Q: What is the target?

A: An excisionase family DNA binding protein from Nocardiopsaceae, possibly just one domain of it.

Q: Here is its sequence: MTVQDLPKRLFTLTEAAHVLSMGRTRLFAEIRTGRLATVGTGKNRRVTADAIDAYINLLKTEVDAA

And the starting antibody Fv: VH: QVQLQESGPGLVKPSETLSLTCTVSGGSISSGFYSWGWIRQPPGKGLEWIGSINQFGYAYYNPSLKSRVTISVDTSKNQFSLKMNSMTAADTAVYYCARAALFIRRGGRYYPAFYTDYWGQGTLVTVSS VL: QSALTQPPSVSGAPGQRVAISCTGSSANIGAGYDVHWYQQLPRTAPKLLIYGNDQRASGVPDRFSGSQSGTSASLVITGLQPEDEADYFCQSGGDSILTAVFGTGTKVTVL

Here is the predicted structure of the unmutated complex.
């Protein structure tokens, strides 16, 4: 029996900070300003794969405009 | 294209500290979504990930080595480094510095990943009296 | 963190198909981390071969392909060539995307 594998779609704040090459303080600033979307609250707060993709595209737009 | 070059001593005495530096050329540690890291390979054996660091100095380590490893970055010199304390004969290995890409494109979208897209040539470190 | 398990060796004649398995667990491959593959020619550094389970690195011929299912992955070489004689390592994430776990390595011998 073949089970279709699901990719990892939810990431901790620490994981998100790492892959986005930023520190925890910068990550919270991006969350607070709405530039990086999250789901959940408190210790259950996570960053979705879709939020990370949207954030990278936002950064690309800002680099291109500069 | 990016090139990575390890430098440091080839011989370390037991209980002493290994110190290696990786010099990056053809690209900048300060740009892109990359992690800069160290991987080792005992002679005739497999690969073991040691750890990595991002351009802002946040480091992540193999849990089995974490207590004795420190990775640092110096973006002004375009270098990153490895210190490993309490070396023993079991730590004799070829040490590679490496760049890991943190994203892949899949269906036009960015997905988090962690894979090594550039390797240094490696430097043999022997731990011997 | 245990290494991913690979067969120690596989062999084939020129032109044949060989497959290399990479067996992990629910903590790595089964947690949804991609599998990557590296080729290490004799006395050289490893180089990226396959990333993201099935995407070939630049310059890698299409006779190399990768796949992943469940807690395992596979690298397939079709049309085996003498220059494919090398060690091959898989790699996945560990407890998180922040860590990496390599396979035990497989020596491919071309007969």
């Amino acid at each position: 029996m073949t089970v279709q594998d699901l990719p990892k779609r939810l990431f901790t704040l620490t994981e998100a900070a790492h892959v986005l090459s930023m520190g925890r303080t910068r990550l919270f600033a991006e969350i607070r300003t709405g530039r990086l979307a999250t789901v959940g609250t408190g210790k259950n707060r996570r960053v979705t794969a879709d939020a990370i993709d949207a954030y990278i595209n936002l950064l690309k737009t800002e680099v291109d405009a500069a | 294209q990016v090139q990575l070059q390890e430098s440091g001593p080839g011989l370390v005495k037991p209980s002493e500290t290994l110190s290696l530096t990786c010099t990056v050329s053809g690209g900048s540690i300060s740009s892109g979504f990359y992690s800069w890291g160290w991987i080792r390979q005992p002679p005739g054996k497999g690969l073991e990930w040691i750890g990595s660091i991002n351009q802002f100095g946040y480091a992540y380590y193999n849990p089995s080595l974490k207590s004795r490893v420190t990775i640092s970055v110096d973006t002004s010199k375009n270098q990153f480094s490895l210190k490993m304390n309490s070396m023993t004969a079991a730590d004799t290995a070829v040490y590679y510095c490496a760049r890991a890409a943190l994203f892949i494109r899949r269906g036009g979208r960015y997905y988090p990943a962690f894979y090594t897209d550039y390797w240094g040539q490696g430097t043999l470190v022997t731990v011997s009296s | 963190q245990s290494a991913l398990t690979q067969p120690p060796s596989v062999s084939g004649a020129p032109g044949q198909r060989v497959a290399i398995s990479c067996t992990g667990s629910s903590a790595n491959i089964g947690a949804g981390y991609d599998v990557h593959w590296y080729q290490q020619l004799p006395r050289t550094a490893p180089k990226l071969l396959i990333y993201g389970n099935d995407q070939r690195a630049s310059g890698v011929p299409d006779r190399f392909s990768g796949s992943q299912s469940g807690t395992s992955a596979s690298l397939v070489i079709t049309g085996l060539q003498p220059e494919d004689e090398a060690d091959y390592f898989c790699q996945s994430g560990g407890d998180s995307i922040l860590t990496a776990v390599f396979g035990t390595g497989t020596k491919v011998t071309v007969l």

Where is the site?

A: It spans target helix residues within T14 to L20 and A49 to K60, plus loop residues within D5 to F11 and S21 to G23. Antibody residues are labelled heavy or light and numbered sequentially along each chain; unlabelled residues are the target's. All structures and effects here are computed, not measured. Each variant is built on and compared with the baseline, the best design so far.

Q: Does the binder attach better after heavy L102H?

A: Yes, far better in the prediction, and this becomes the baseline. The CDR-H3 leucine lies against H18 and V19. Histidine keeps the V19 contact and hydrogen-bonds to its backbone, which suggests this spot rewards a polar partner.

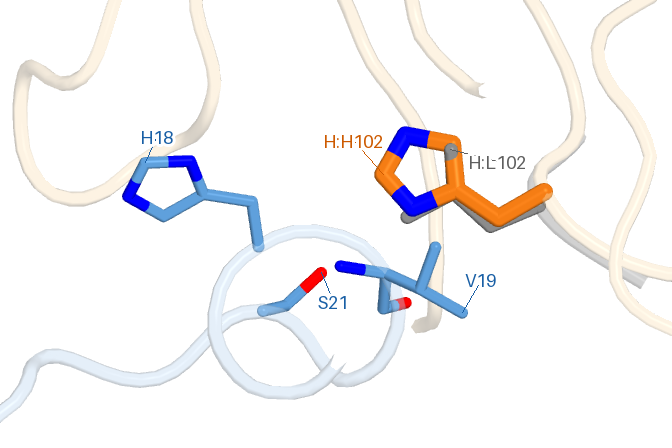
Heavy L102H near target H18, V19 and S21, with the old side chain gray, the new one orange and the target blue. Only one of the repeated predictions is pictured each time, with dashes for its possible hydrogen bonds; the description keeps to bonds found in a majority of the models.

Q: Does heavy Y60N make the binder less effective?

A: Yes, predicted binding falls. The CDR-H2 tyrosine both rests on H18 and hydrogen-bonds to it. Asparagine keeps only the bond, so the ring's surface probably matters.

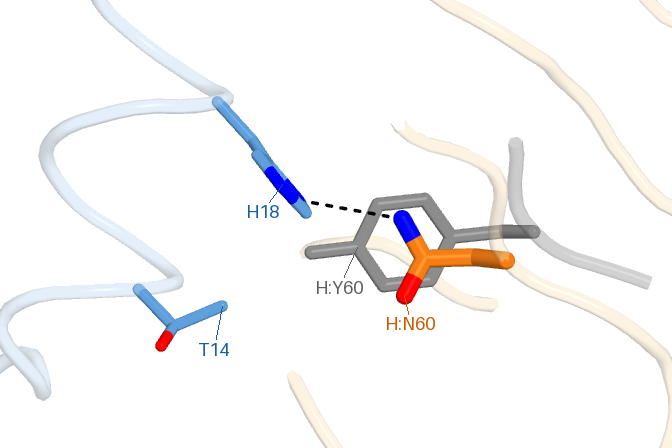
Heavy Y60N near target T14 and H18.

Q: Heavy F33V: good idea or bad for binding?

A: Bad; modelled affinity drops. In CDR-H1, valine still meets L20 and also touches S21, but heavy F103 loses its hold on L20. An aromatic ring may fill this hydrophobic patch better.

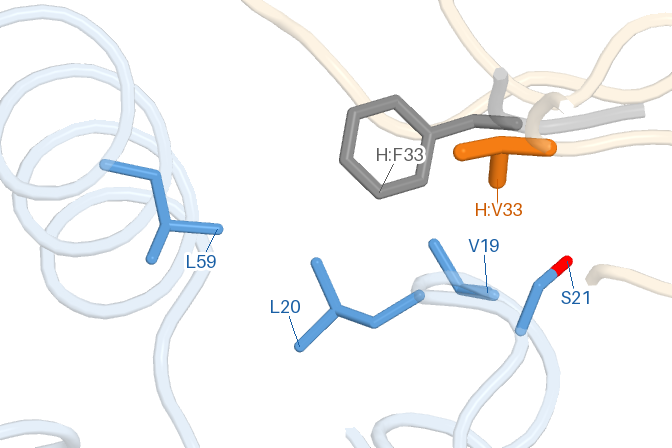
Heavy F33V near target V19, L20, S21 and L59.

Q: Are heavy N54R, heavy F103L and light Y33E worth making together?

A: Probably not; predicted binding falls sharply, with no reliable pose. In the baseline, heavy N54 grazes H18, light Y33 lies against K8, and heavy F103 nestles among V19, L20, I52 and I56. Shrinking that ring could be costly, but no edit is isolated.

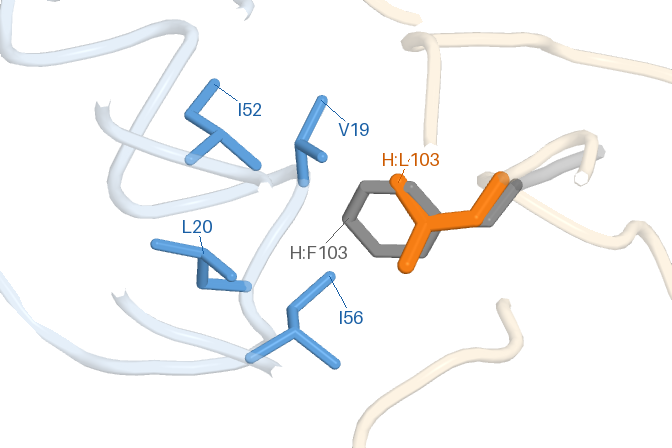
Heavy F103L, laid onto the earlier pose, near target V19, L20, I52 and I56.

Q: Does heavy F56Y bind better or worse than the baseline?

A: Neither; the prediction is about the same, so the baseline stays. Both rings sit against S21 and M22 from CDR-H2, and the added hydroxyl finds no partner.

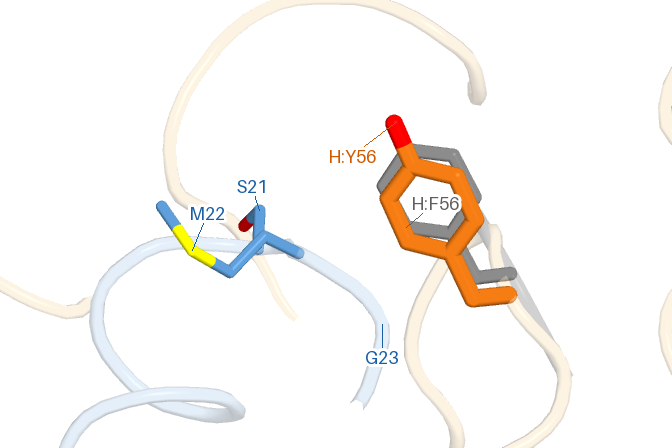
Heavy F56Y near target S21, M22 and G23.

Q: Does heavy Y58L improve attachment?

A: No, it is predicted to attach less well. The CDR-H2 tyrosine covers H18 and G23. Leucine keeps H18, adds a backbone hydrogen bond to it and touches A17, but leaves G23. A flat ring may suit the exposed backbone at glycine better.

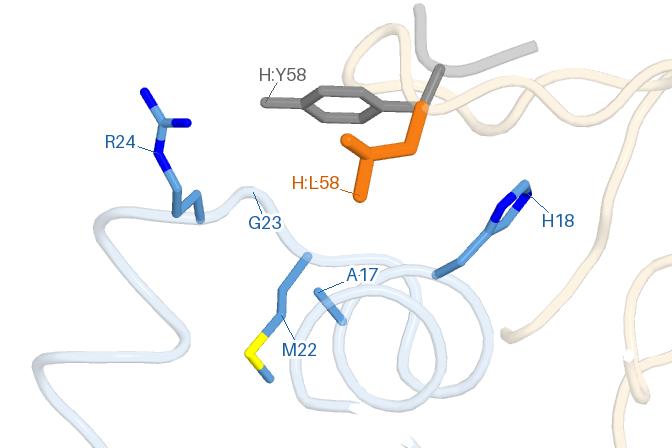
Heavy Y58L near target A17, H18, M22, G23 and R24.

Q: Do heavy Y58R, F103T and R109P make the binder less effective?

A: Yes, much less in the model, which finds no dependable pose. The set removes the ring over H18 and G23, the ring in the hydrophobic patch, and salt bridges from heavy R109 to D50 and D53. Their shares of the loss are unknown.

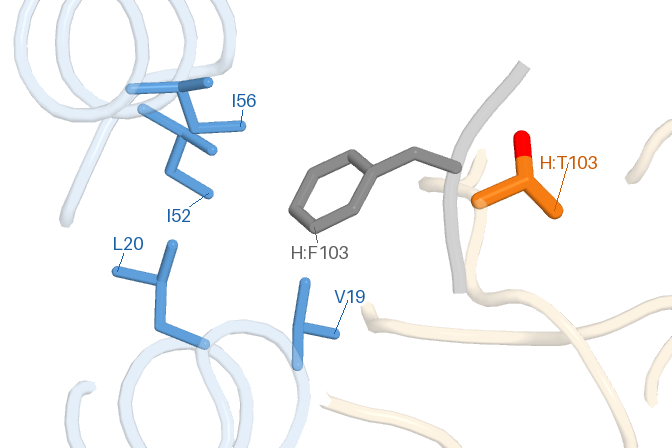
Heavy F103T, laid onto the earlier pose, near target V19, L20, I52 and I56.

Q: Is heavy F56A a good idea or a bad one?

A: Good; predicted affinity rises, making this the new baseline. Alanine keeps S21 and gives up M22, while heavy Q55 now reaches S21. Removing the bulky ring may let CDR-H2 settle against the target loop.

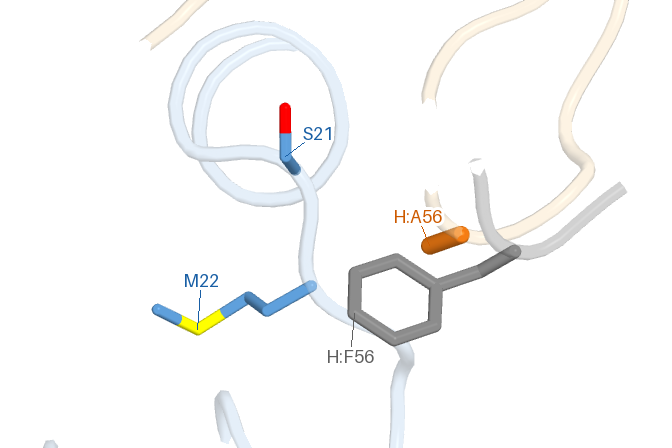
Heavy F56A near target S21 and M22.

Q: Is light I97R worth it?

A: Probably not; a large fall in binding is predicted, and the pose becomes uncertain. The CDR-L3 isoleucine fits against F11, E15 and V19. Arginine might pair with E15, but a long, charged side chain seems ill suited to the two hydrophobic neighbours.

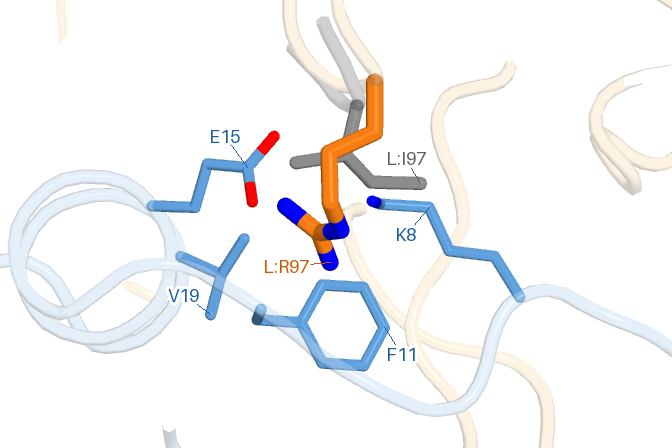
Light I97R, laid onto the earlier pose, near target K8, F11, E15 and V19.

Q: With heavy Q55N, Y60V and P112I, is binding better or worse?

A: About the same in the prediction, so none is kept. Asparagine only brushes S21, and valine touches H18 without tyrosine's hydrogen bond. In CDR-H3, isoleucine adds V19 to proline's contact with F11, while the light chain lets go of K8. Gains and losses may cancel.

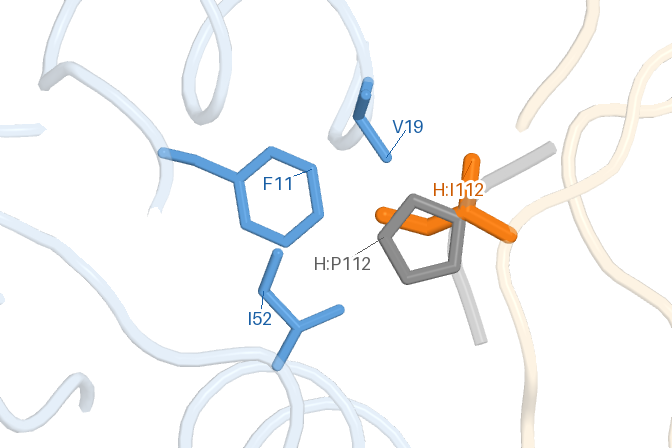
Heavy P112I near target F11, V19 and I52.

Q: Does the binder attach better with heavy Y60L, H102Y and F103Y?

A: No, far less well in the model, with no trustworthy pose. The edits replace the hydrogen-bonding partners of H18 and the V19 backbone, and bring a hydroxyl to the hydrophobic patch. Any of these could contribute.

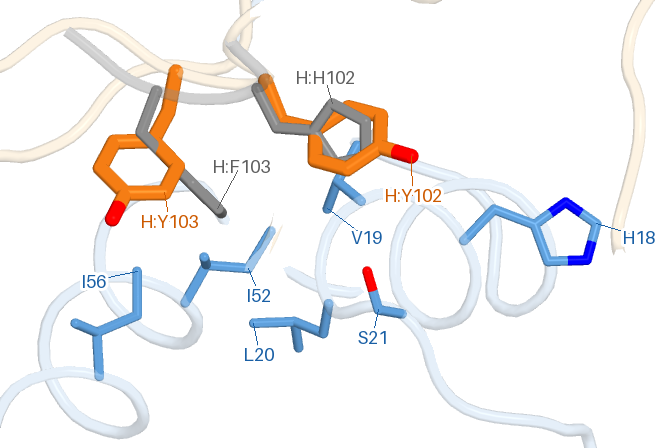
Heavy F103Y and H102Y, laid onto the earlier pose, near target H18, V19, L20, S21, I52 and I56.

Q: Does heavy R109Q reduce the binder's effectiveness?

A: Yes, predicted binding drops steeply, and no convincing pose emerges. The CDR-H3 arginine forms salt bridges with D50 and D53. Neutral glutamine cannot, so positive charge appears important beside this acidic pair.

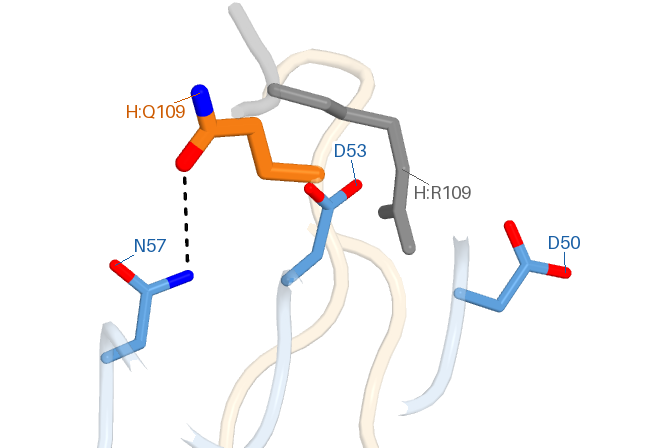
Heavy R109Q near target D50, D53 and N57.

Q: Heavy H102L: good or bad for binding?

A: Bad; computed affinity falls sharply, without a reliable pose. Restoring leucine removes the side chain that can hydrogen-bond to the V19 backbone. The preference for histidine holds with heavy A56 in place too.

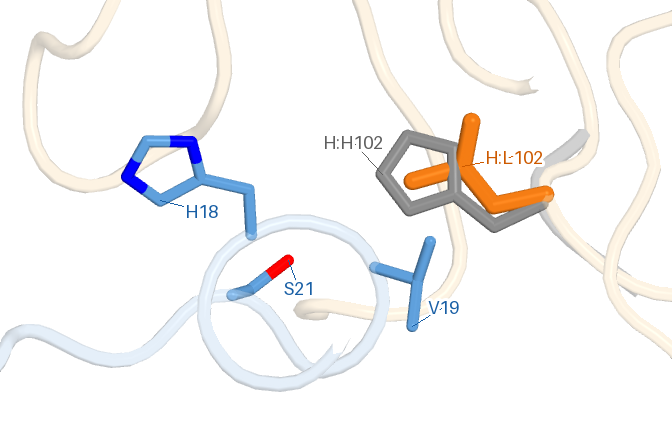
Heavy H102L, laid onto the earlier pose, near target H18, V19 and S21.

Q: Would heavy Y58L, heavy R105K and light G30D be worthwhile?

A: Probably not; binding is predicted to fall. Leucine again trades G23 for A17, and lysine leaves a positive charge beside K60. Aspartate in CDR-L1 loses glycine's faint touch on Q4, and light chain contacts with D5 and K8 disappear. Heavy Y58L is unfavorable alone, so the other edits' effects are unclear.

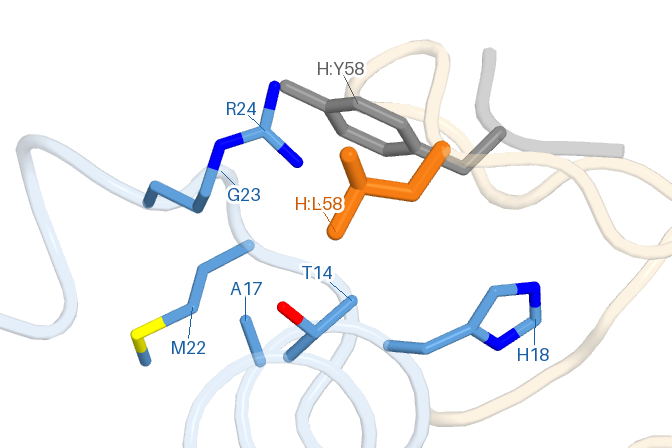
Heavy Y58L near target T14, A17, H18, M22, G23 and R24.

Q: Does heavy Y60L alone bind better or worse?

A: Far worse, by prediction. Leucine touches H18 but cannot hydrogen-bond to it, the reverse of asparagine, so tyrosine may help by offering both. Yet valine is tolerated in the earlier combination, and the contacts don't explain a loss this large.

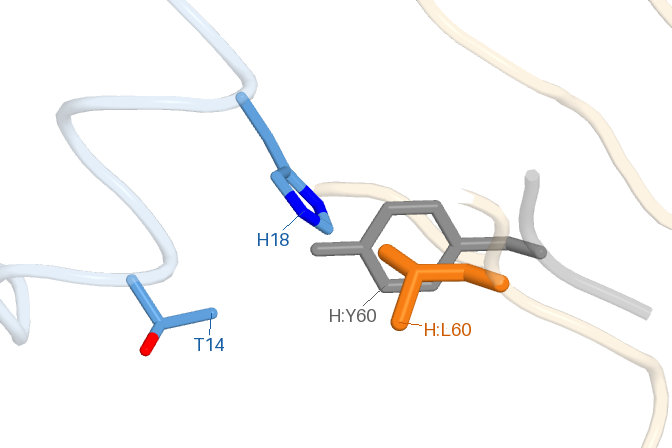
Heavy Y60L near target T14 and H18.

Q: Is attachment better after heavy A56G, H102L and F114L?

A: No, it is predicted to be much weaker. Glycine scarcely reaches S21, and heavy 114 has no lasting target contact either way. Heavy L102 lies on H18 and V19 without the hydrogen bond, and since that edit alone is so costly, it could account for the drop.

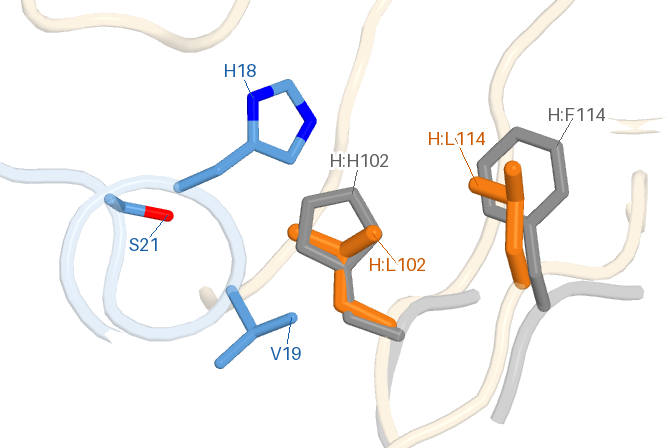
Heavy H102L and F114L, with target H18, V19 and S21.

Q: Does heavy F33Y make the binder less effective?

A: No, equally effective in the model, and the baseline stays. Tyrosine keeps a ring on L20. New hydrogen bonds from heavy G32 to S21 and light S96 to E15 may offset the loss of heavy Y60's packing on H18 and heavy H102's bond to V19. That bond may therefore be only part of histidine's advantage.

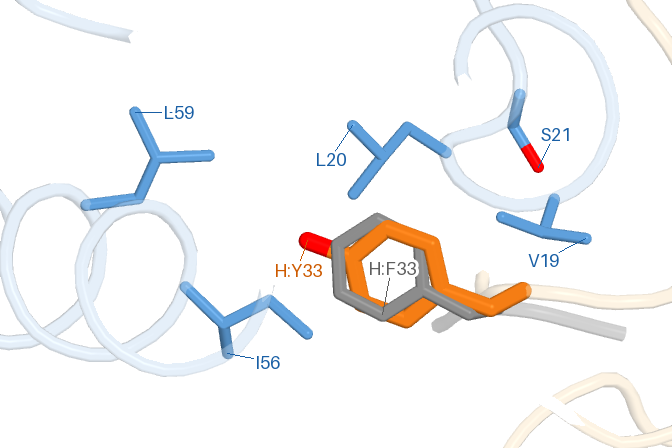
Heavy F33Y near target V19, L20, S21, I56 and L59.

Q: Heavy Y34H, heavy Q55T and light T99I: good idea or bad?

A: Good; predicted affinity rises, and all are kept. Threonine in CDR-H2 hydrogen-bonds to S21, where glutamine only rests against it. Heavy 34 still just grazes S21, and light 99 still has no stable target contact. In CDR-H1, heavy G32 gains a backbone bond to S21, heavy S35 bonds to H18, and heavy F33 reaches I56. A better polar fit is plausible, but no single edit can be credited.

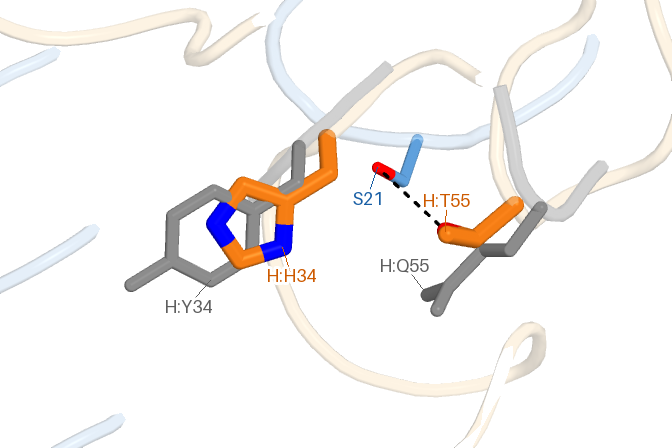
Heavy Q55T and Y34H near target S21.

Q: Which design is best overall?

A: The one carrying heavy Y34H, Q55T, F56A and L102H with light T99I. It is predicted to bind far better than the start, with a confidently modelled interface.

Its sequence is: VH: QVQLQESGPGLVKPSETLSLTCTVSGGSISSGFHSWGWIRQPPGKGLEWIGSINTAGYAYYNPSLKSRVTISVDTSKNQFSLKMNSMTAADTAVYYCARAAHFIRRGGRYYPAFYTDYWGQGTLVTVSS VL: QSALTQPPSVSGAPGQRVAISCTGSSANIGAGYDVHWYQQLPRTAPKLLIYGNDQRASGVPDRFSGSQSGTSASLVITGLQPEDEADYFCQSGGDSILIAVFGTGTKVTVL

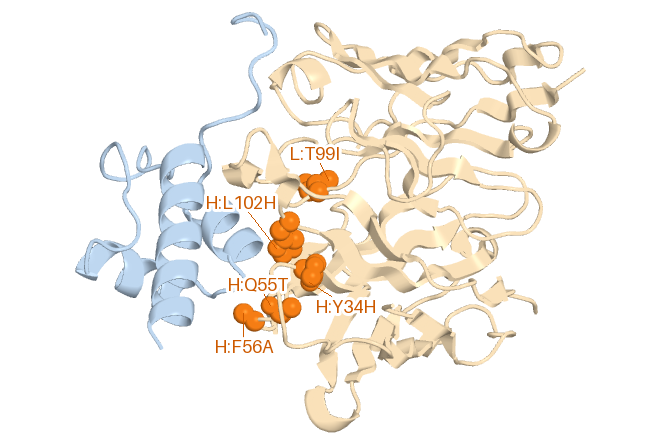
The final complex, with the target pale blue, the binder pale orange and side chains that differ from the start as orange spheres.

Q: What does this target want from a binder?

A: Around H18 and V19, the predictions favor histidine at heavy 102, able to bond to the backbone, and tyrosines at heavy 58 and 60. Beside S21 they favor a small alanine at heavy 56, and possibly a short hydrogen-bonding residue at heavy 55.

The hydrophobic patch of V19, L20, I52 and I56 suits an aromatic ring at heavy 33. Heavy F103 sits there too, though it is never changed alone. The acidic D50 and D53 call for arginine at heavy 109, and the F11 and E15 surface for a hydrophobic residue such as isoleucine at light 97.

The predictions argue most strongly against neutralizing heavy 109, placing arginine at light 97, or using leucine at heavy 60 or 102. They also disfavor giving up the rings at heavy 33 and 58.